A phenylalanine on a helix of the phage tail assembly protein lay near the middle of the site studied here, with other hydrophobic side chains on one side and a run of acidic and polar ones on the other. The binder was a 113-residue nanobody (VHH). All structures and binding effects came from computation, and none was measured.

Target sequence: MESLLDSMTITLSRPFIIKGESCDTITIREPKLRDRIMFSNDKSGLEERTATMLARLANLEREDLYALPACDYDQIEAAFNELVKHPKDRHQI

Starting nanobody: DVQLQASGGGSVQAGGSLRLSCVASQNLSRFSLLGWYRQVPGSQRERVALINPFGTTYAGSVEGRFTISRDNAKNSIYLQMNNLKPEDSAVYYCRAVGRRVYWGQGTQVTVSS

A model of the two together, with the target as the first chain:
Amino acid sequence: MESLLDSMTITLSRPFIIKGESCDTITIREPKLRDRIMFSNDKSGLEERTATMLARLANLEREDLYALPACDYDQIEAAFNELVKHPKDRHQI
Amino acid sequence: DVQLQASGGGSVQAGGSLRLSCVASQNLSRFSLLGWYRQVPGSQRERVALINPFGTTYAGSVEGRFTISRDNAKNSIYLQMNNLKPEDSAVYYCRAVGRRVYWGQGTQVTVSS
Repeated sequence: MESLLDSMTITLSRPFIIKGESCDTITIREPKLRDRIMFSNDKSGLEERTATMLARLANLEREDLYALPACDYDQIEAAFNELVKHPKDRHQI
Repeated sequence: DVQLQASGGGSVQAGGSLRLSCVASQNLSRFSLLGWYRQVPGSQRERVALINPFGTTYAGSVEGRFTISRDNAKNSIYLQMNNLKPEDSAVYYCRAVGRRVYWGQGTQVTVSS
């Protein structure tokens, strides 16, 4: 897994079609204050709220995340878990 | 590796309360995404309550009755369940997201009318 100061890239378990293009990776950016505010204002249901936030961080549509194998979605959650930490405290996933 | 041990389930009459506990084998402060899920036989496991760095979120069916919390000093995640209803009967699982996803083994909650 490749990690930068402001993002993490996960390797998908298998190629997947996203926005009409075959992809081997997804990049998740570091959340910003705006992302916390948007999450706070999001009144959708429990399942949708988290997926909406993660899709925004990955520059994807929520439906793209819904179509991923669970193991790949779990990696996106793990990347988010690290990106909310100070960069010096992050672990490679 | 990380293990999660869930406990606190049991049988209770409708209107009653239970407090579920989930103890992590490692420092809980390493986990930013925590939750409680439940499953009835023959159905998919559903989310009940989540904690992330931006706040808590509850399923509509439990909002106002259930409270998720964490205690990093005790490496524990809790679910306080008040005003229980028969439809809350399920096996409850804790979940923590760290370098990967970890699940507890589950604890049975049974609510009788």

Residues are numbered sequentially along each chain, without an antibody numbering scheme. That central phenylalanine was target F80. Each trial made substitutions in the best nanobody so far, the parent sequence, and was compared with it.

## Trial 1: F31L

F31L, in CDR1, was predicted to be damaging. The original phenylalanine only grazed target N81, yet with leucine the complex could not be modelled reliably. So marginal a contact did not explain the result, and the parent sequence was kept.

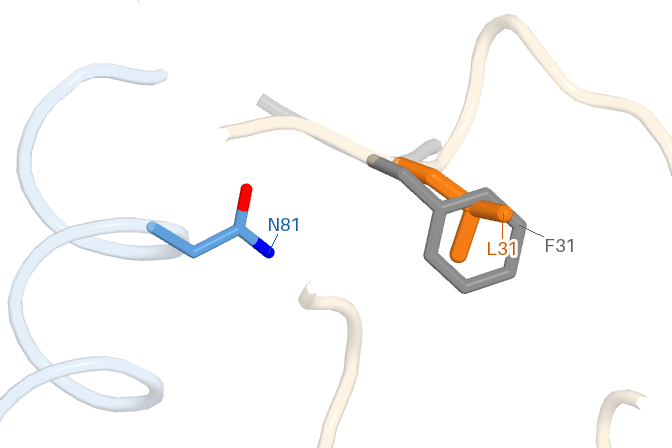
F31L beside target N81, with the old side chain in gray, the new one in orange and target residues in blue. Dashes in these pictures mark polar contacts in a single prediction; the text goes by what most predictions agree on, which may be fewer bonds.

## Trial 2: V101I

V101I, in CDR3, was predicted to be tolerated. Isoleucine rested against target D74 as valine had, while binder L33 lost touch with target F80. The extra carbon apparently found nothing useful to do beside a carboxylate, and valine stayed.

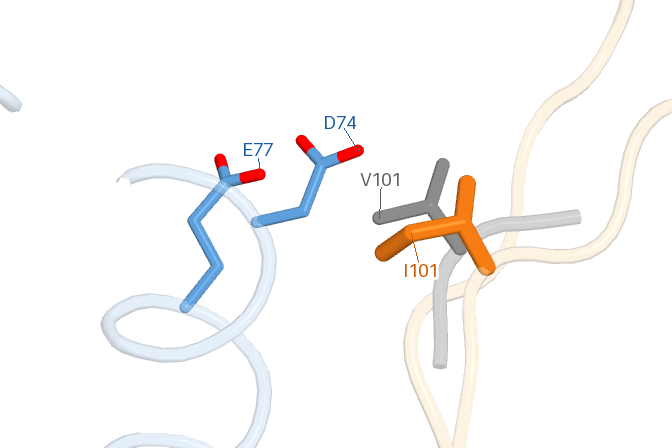
V101I with target D74 and E77.

## Trial 3: F54L

Predicted binding was much weaker with F54L. In CDR2, the phenylalanine had nestled among target P31, R36, F39, M53 and F80, and no credible docking emerged with leucine. Leucine is also hydrophobic, so this largely nonpolar pocket probably needed the size or flat shape of the ring as well. The substitution was dropped.

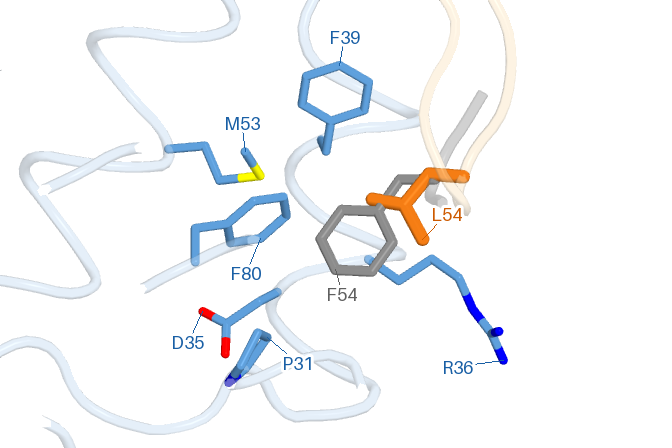
F54L laid onto the earlier design's pose, with target P31, D35, R36, F39, M53 and F80.

## Trial 4: N52V+F54H+R99A

The calculation strongly disfavored N52V+F54H+R99A. In the parent sequence, binder N52 touched target F39, F54 filled the pocket, and R99 of CDR3 lay against target H91. The variant had no dependable binding mode and was discarded. A smaller, more polar ring in the pocket was a plausible cause, but the three effects could not be separated.

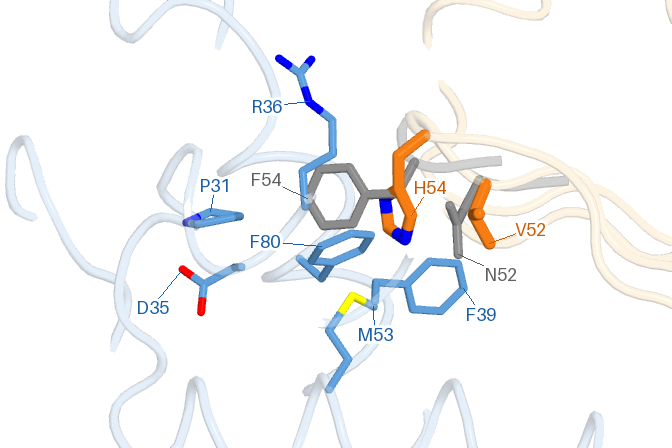
F54H and N52V laid onto the earlier design's pose, with target P31, D35, R36, F39, M53 and F80.

## Trial 5: T57F

T57F, in CDR2, was expected to enhance affinity. Threonine had touched target L46 and hydrogen-bonded to target R49, whereas phenylalanine lay against target F39 and R49. An aromatic ring can pair well with both another ring and an arginine. That presumably outweighed the lost hydrogen bond and several losses elsewhere, including the bond from the binder's R30 backbone to target N81. This variant became the parent sequence.

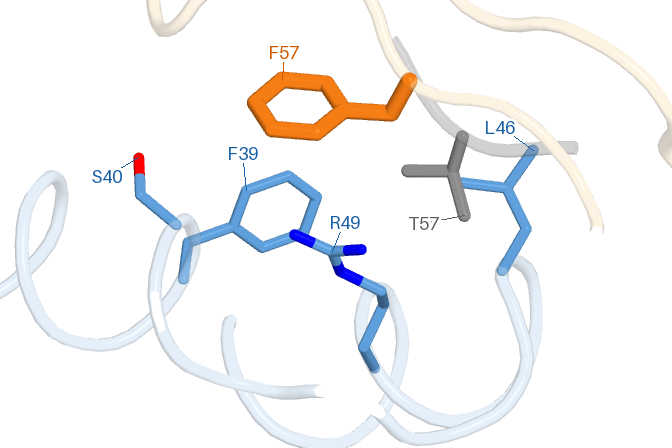
T57F with target F39, S40, L46 and R49.

## Trial 6: P53K

P53K was expected to hurt binding. This CDR2 proline sat against target F80 and V84, and lysine kept only V84, although binder F57 picked up target S40. A compact, rigid residue probably suited this hydrophobic surface better than a flexible, charged one. Proline was retained.

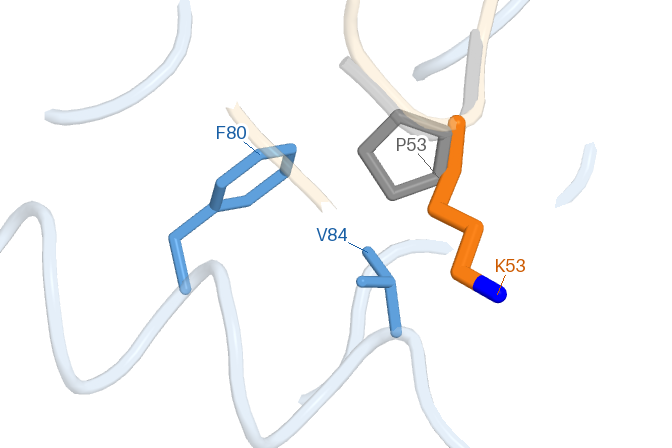
P53K with target F80 and V84.

## Trial 7: F54Q

F54Q was predicted to be severely damaging. The phenylalanine, whose contacts now included target D35, gave way to a flexible amide, and the model could no longer place the nanobody with confidence. Glutamine was likely a poor partner for target F39, M53 and F80. The parent sequence stood.

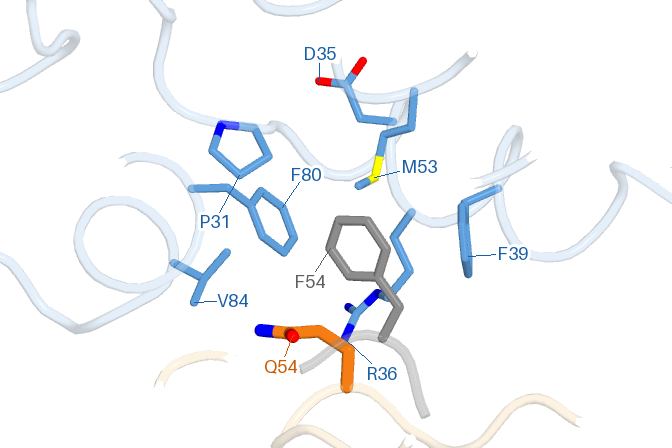
F54Q laid onto the earlier design's pose, with target P31, D35, R36, F39, M53, F80 and V84.

## Trial 8: F54N

With F54N, affinity was expected to fall sharply. Again no trustworthy complex was obtained, so the new contacts could not be read. Asparagine is shorter than glutamine and similarly polar, and would presumably have left much of the pocket empty. It was not adopted.

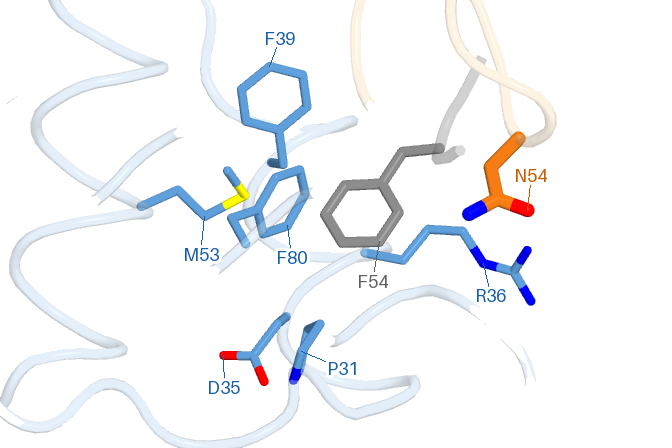
F54N laid onto the earlier design's pose, with target P31, D35, R36, F39, M53 and F80.

## Trial 9: F57S

The calculation disfavored F57S. Serine gave up target F39 and behaved like the original threonine, touching target L46 and hydrogen-bonding to target R49. Binder L50 also reached target T50, and the backbone of binder T56 bonded to R49. These gains apparently fell short of what the aromatic packing had provided, so F57 stayed.

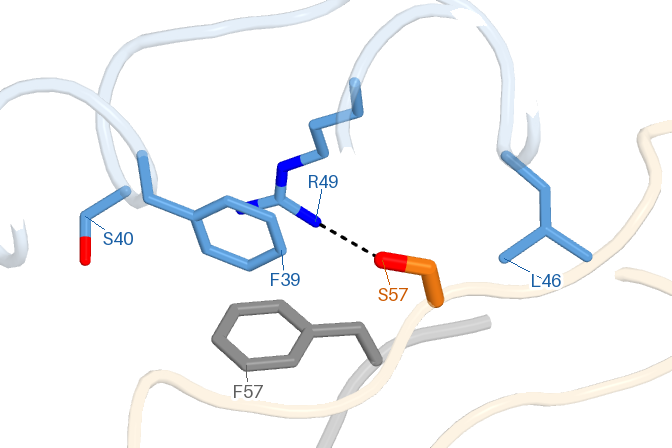
F57S with target F39, S40, L46 and R49.

## Trial 10: F31V

F31V was predicted to be advantageous. Valine, like phenylalanine, merely brushed target N81, but its neighbor R30 gained backbone hydrogen bonds to target N81 and K85 and a salt bridge with target E82. Binder L50 lost contact with target L46.

The benefit therefore seemed indirect. Valine branches closer to the backbone than leucine and may have set CDR1 differently, which could explain their opposite outcomes. F31V joined T57F in the parent sequence.

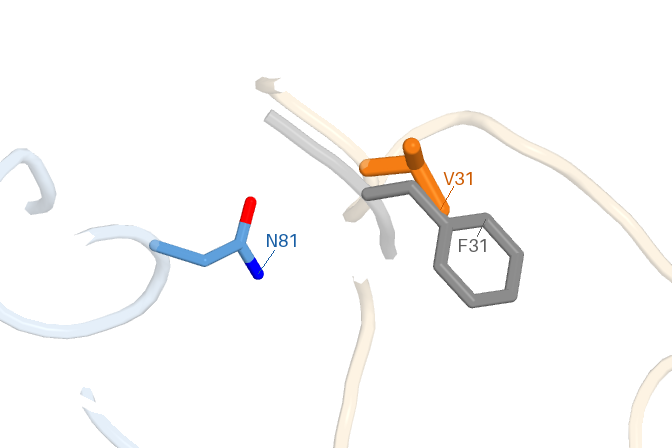
F31V beside target N81.

## Trial 11: F54W

F54W was expected to reduce affinity. Tryptophan kept all the pocket contacts of phenylalanine and extended to target V84, and binder L50 regained target L46. However, binder P53 came away from target F80. The larger ring system may have crowded the pocket and displaced its neighbor. Phenylalanine was kept.

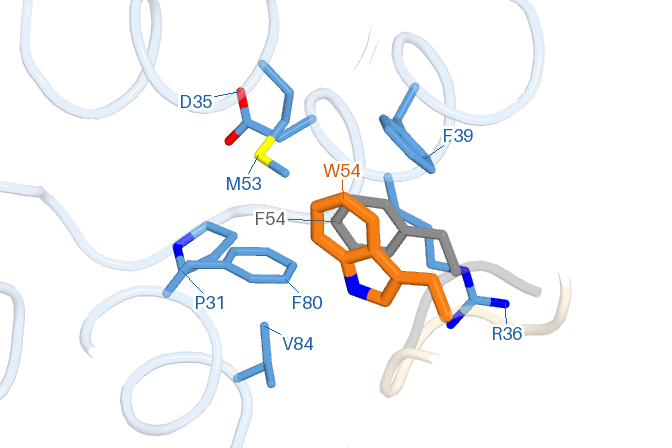
F54W with target P31, D35, R36, F39, M53, F80 and V84.

## Trial 12: S32N+F54W+R99Y

Predicted binding was weaker for S32N+F54W+R99Y. In CDR1, asparagine kept serine's backbone hydrogen bond to target N81, added a bond to that residue's backbone, and touched target V84 and K85. Tryptophan met the same pocket residues as phenylalanine. Tyrosine lay against target H91, replacing arginine's hydrogen bonds to H91 and the backbone of target Q92.

Binder R30 also lost its links to target N81 and E82. Since F54W was disfavored alone, it could have accounted for the decline, leaving the other substitutions unjudged. None was carried forward from this trial.

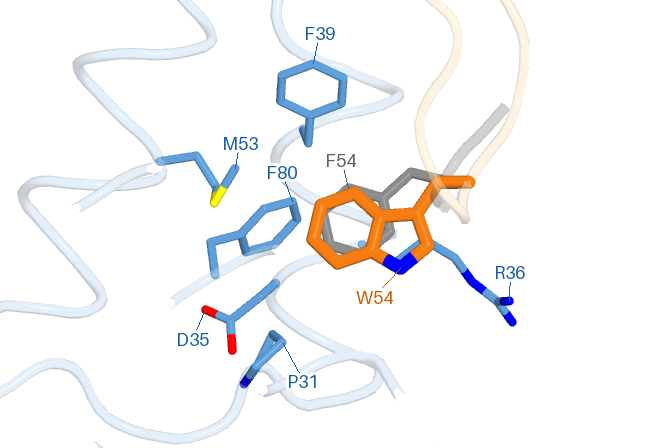
F54W with target P31, D35, R36, F39, M53 and F80.

## Trial 13: N52W

N52W was expected to hurt binding badly. Asparagine had only skimmed target F39, while tryptophan pressed against target F39, T50, M53 and F80. Most of these already surrounded binder F54, so another large ring may have overfilled the area and shifted the nanobody. Across the interface, binder R30 lost its backbone bond to target N81 and its salt bridge with target E82. N52 remained.

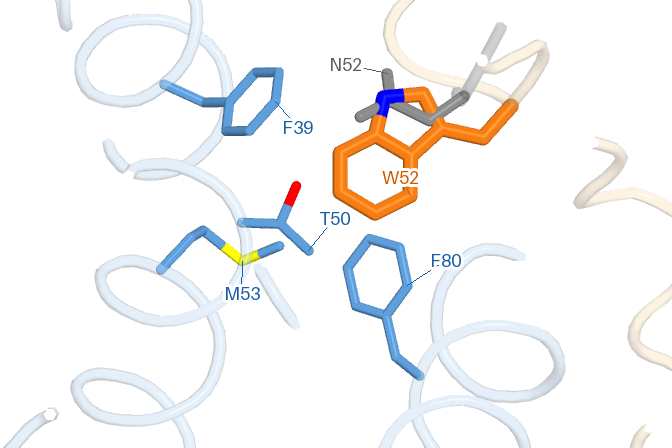
N52W with target F39, T50, M53 and F80.

## Trial 14: R30H

R30H, in CDR1, was predicted to be damaging. Arginine had formed a salt bridge with target E82 and hydrogen bonds to target N81, K85, D89 and H91, although it sat close to the like charge of K85. Histidine retained only the backbone bond to K85, and binder R99 lost its bond to target Q92. The shorter, mostly neutral side chain probably could not sustain this network, and the parent sequence was unchanged.

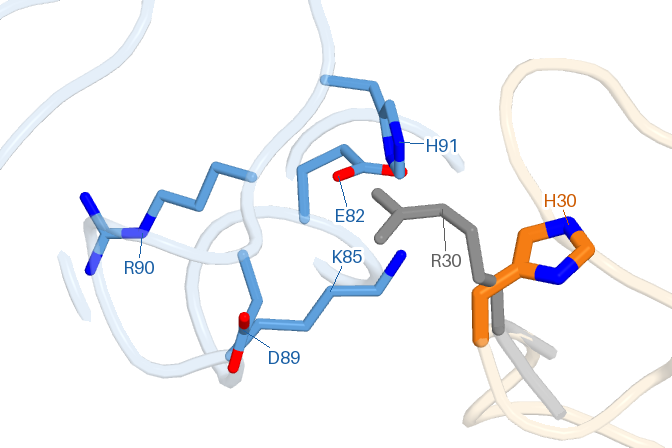
R30H with target E82, K85, D89, R90 and H91.

## Trial 15: L33Q

L33Q left predicted binding about the same. This CDR1 leucine had leaned on target F80 and N81, while glutamine leaned on target E77 and hydrogen-bonded to N81. Binder R30 lost its bonds to N81 and E82 but also moved clear of the positive charge of target K85. At this border between nonpolar and polar surface, the trades seemed to balance. Leucine was retained.

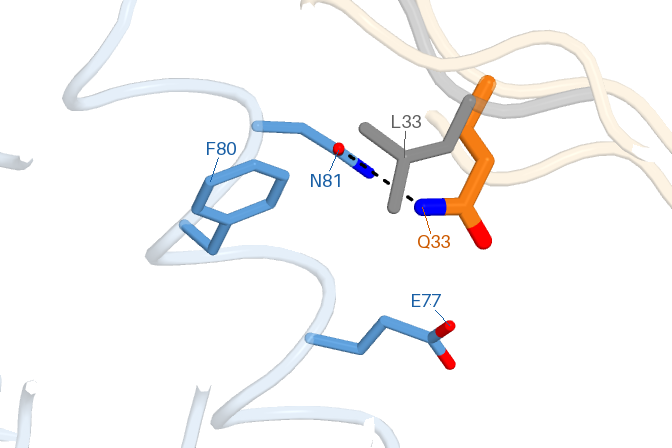
L33Q with target E77, F80 and N81.

## Trial 16: P53I+F54W+F57Q

P53I+F54W+F57Q was strongly disfavored by the calculation. The original CDR2 residues had together covered the pocket and the adjoining target R49 and V84, and the variant yielded no convincing complex. Losing proline's rigidity, enlarging the pocket residue and removing the ring at 57 could each have contributed. The set was rejected.

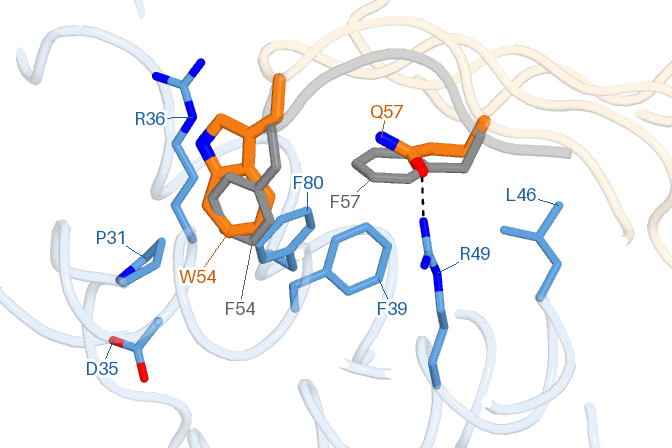
F54W and F57Q laid onto the earlier design's pose, with target P31, D35, R36, F39, L46, R49 and F80.

## Trial 17: R30H+S32N+R99Y

Predicted binding was stronger with R30H+S32N+R99Y. Histidine replaced arginine's broad network with just a backbone hydrogen bond to target N81. Asparagine kept serine's backbone bond, added bonds to the side chain and backbone of N81, and touched target V84. Tyrosine exchanged arginine's hydrogen bonds for packing against target E82 and H91, and the backbone of binder G98 also bonded to N81.

CDR1 and CDR3 thus converged on N81, whose amide can both donate and accept hydrogen bonds. R30H had been disfavored alone, so its partners apparently offset its cost or changed its role. No single substitution could be credited, and all three entered the parent sequence.

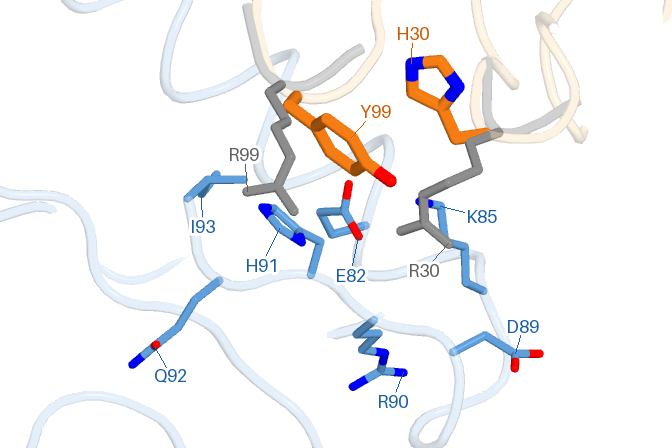
R30H and R99Y with target E82, K85, D89, R90, H91, Q92 and I93.

## Trial 18: G98N

G98N, in CDR3, was expected to reduce affinity. Glycine's backbone hydrogen bond to target N81 disappeared, and asparagine made only glancing contact with target A78, N81 and E82. Binder H30 and N32 each lost a bond to N81 too, and gains such as a bond from the Y99 backbone to E82 did not compensate. Glycine's small size or backbone freedom probably let the loops close around N81, and it was kept.

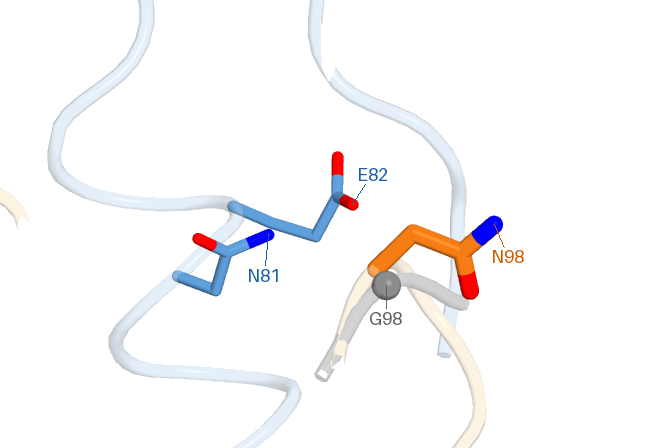
G98N with target N81 and E82.

## The final design and the site's preferences

The best design came from trial 17 and carried R30H+F31V+S32N+T57F+R99Y. Its modelled interface was confident, and its predicted binding was much stronger than that of the starting nanobody.

Final sequence: DVQLQASGGGSVQAGGSLRLSCVASQNLSHVNLLGWYRQVPGSQRERVALINPFGTFYAGSVEGRFTISRDNAKNSIYLQMNNLKPEDSAVYYCRAVGYRVYWGQGTQVTVSS

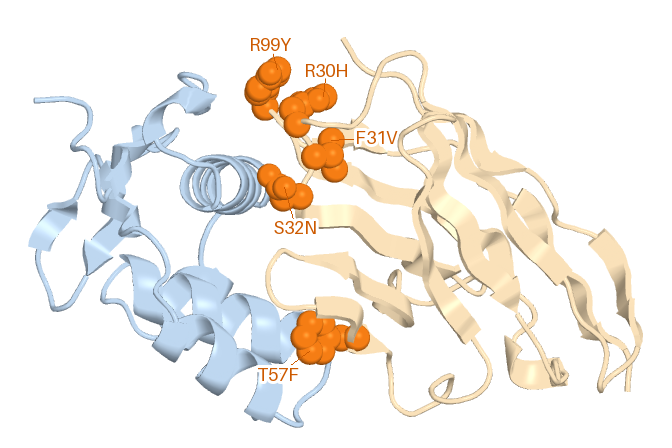
The whole final complex, with the target in pale blue, the binder in pale orange and side chains that differ from the start as orange spheres.

The predictions favored phenylalanine at binder position 54, in the pocket formed by target P31, D35, R36, F39, M53 and F80. Leucine and the polar amides were strongly disfavored there, and tryptophan less so. Beside it, they favored proline at 53 against target F80 and V84, and an aromatic ring at 57 against target F39 and R49.

Around target N81, the calculations favored hydrogen bonds from binder H30, N32 and G98, with valine at 31 and tyrosine at 99 against target E82 and H91. H30, N32 and Y99 were supported only as a set. Position 33 accepted leucine or glutamine, and 101 valine or isoleucine. Binder R47 and R95 formed modelled salt bridges with the acidic target residues E47, D74 and E77, but were never varied.

The predictions argued against bulk at 52, lysine at 53, a small polar residue at 57, leucine at 31 and asparagine in place of G98. Overall they favored a closely fitted aromatic anchor and loops able to hydrogen-bond around N81, rather than larger side chains that simply touched more of the target.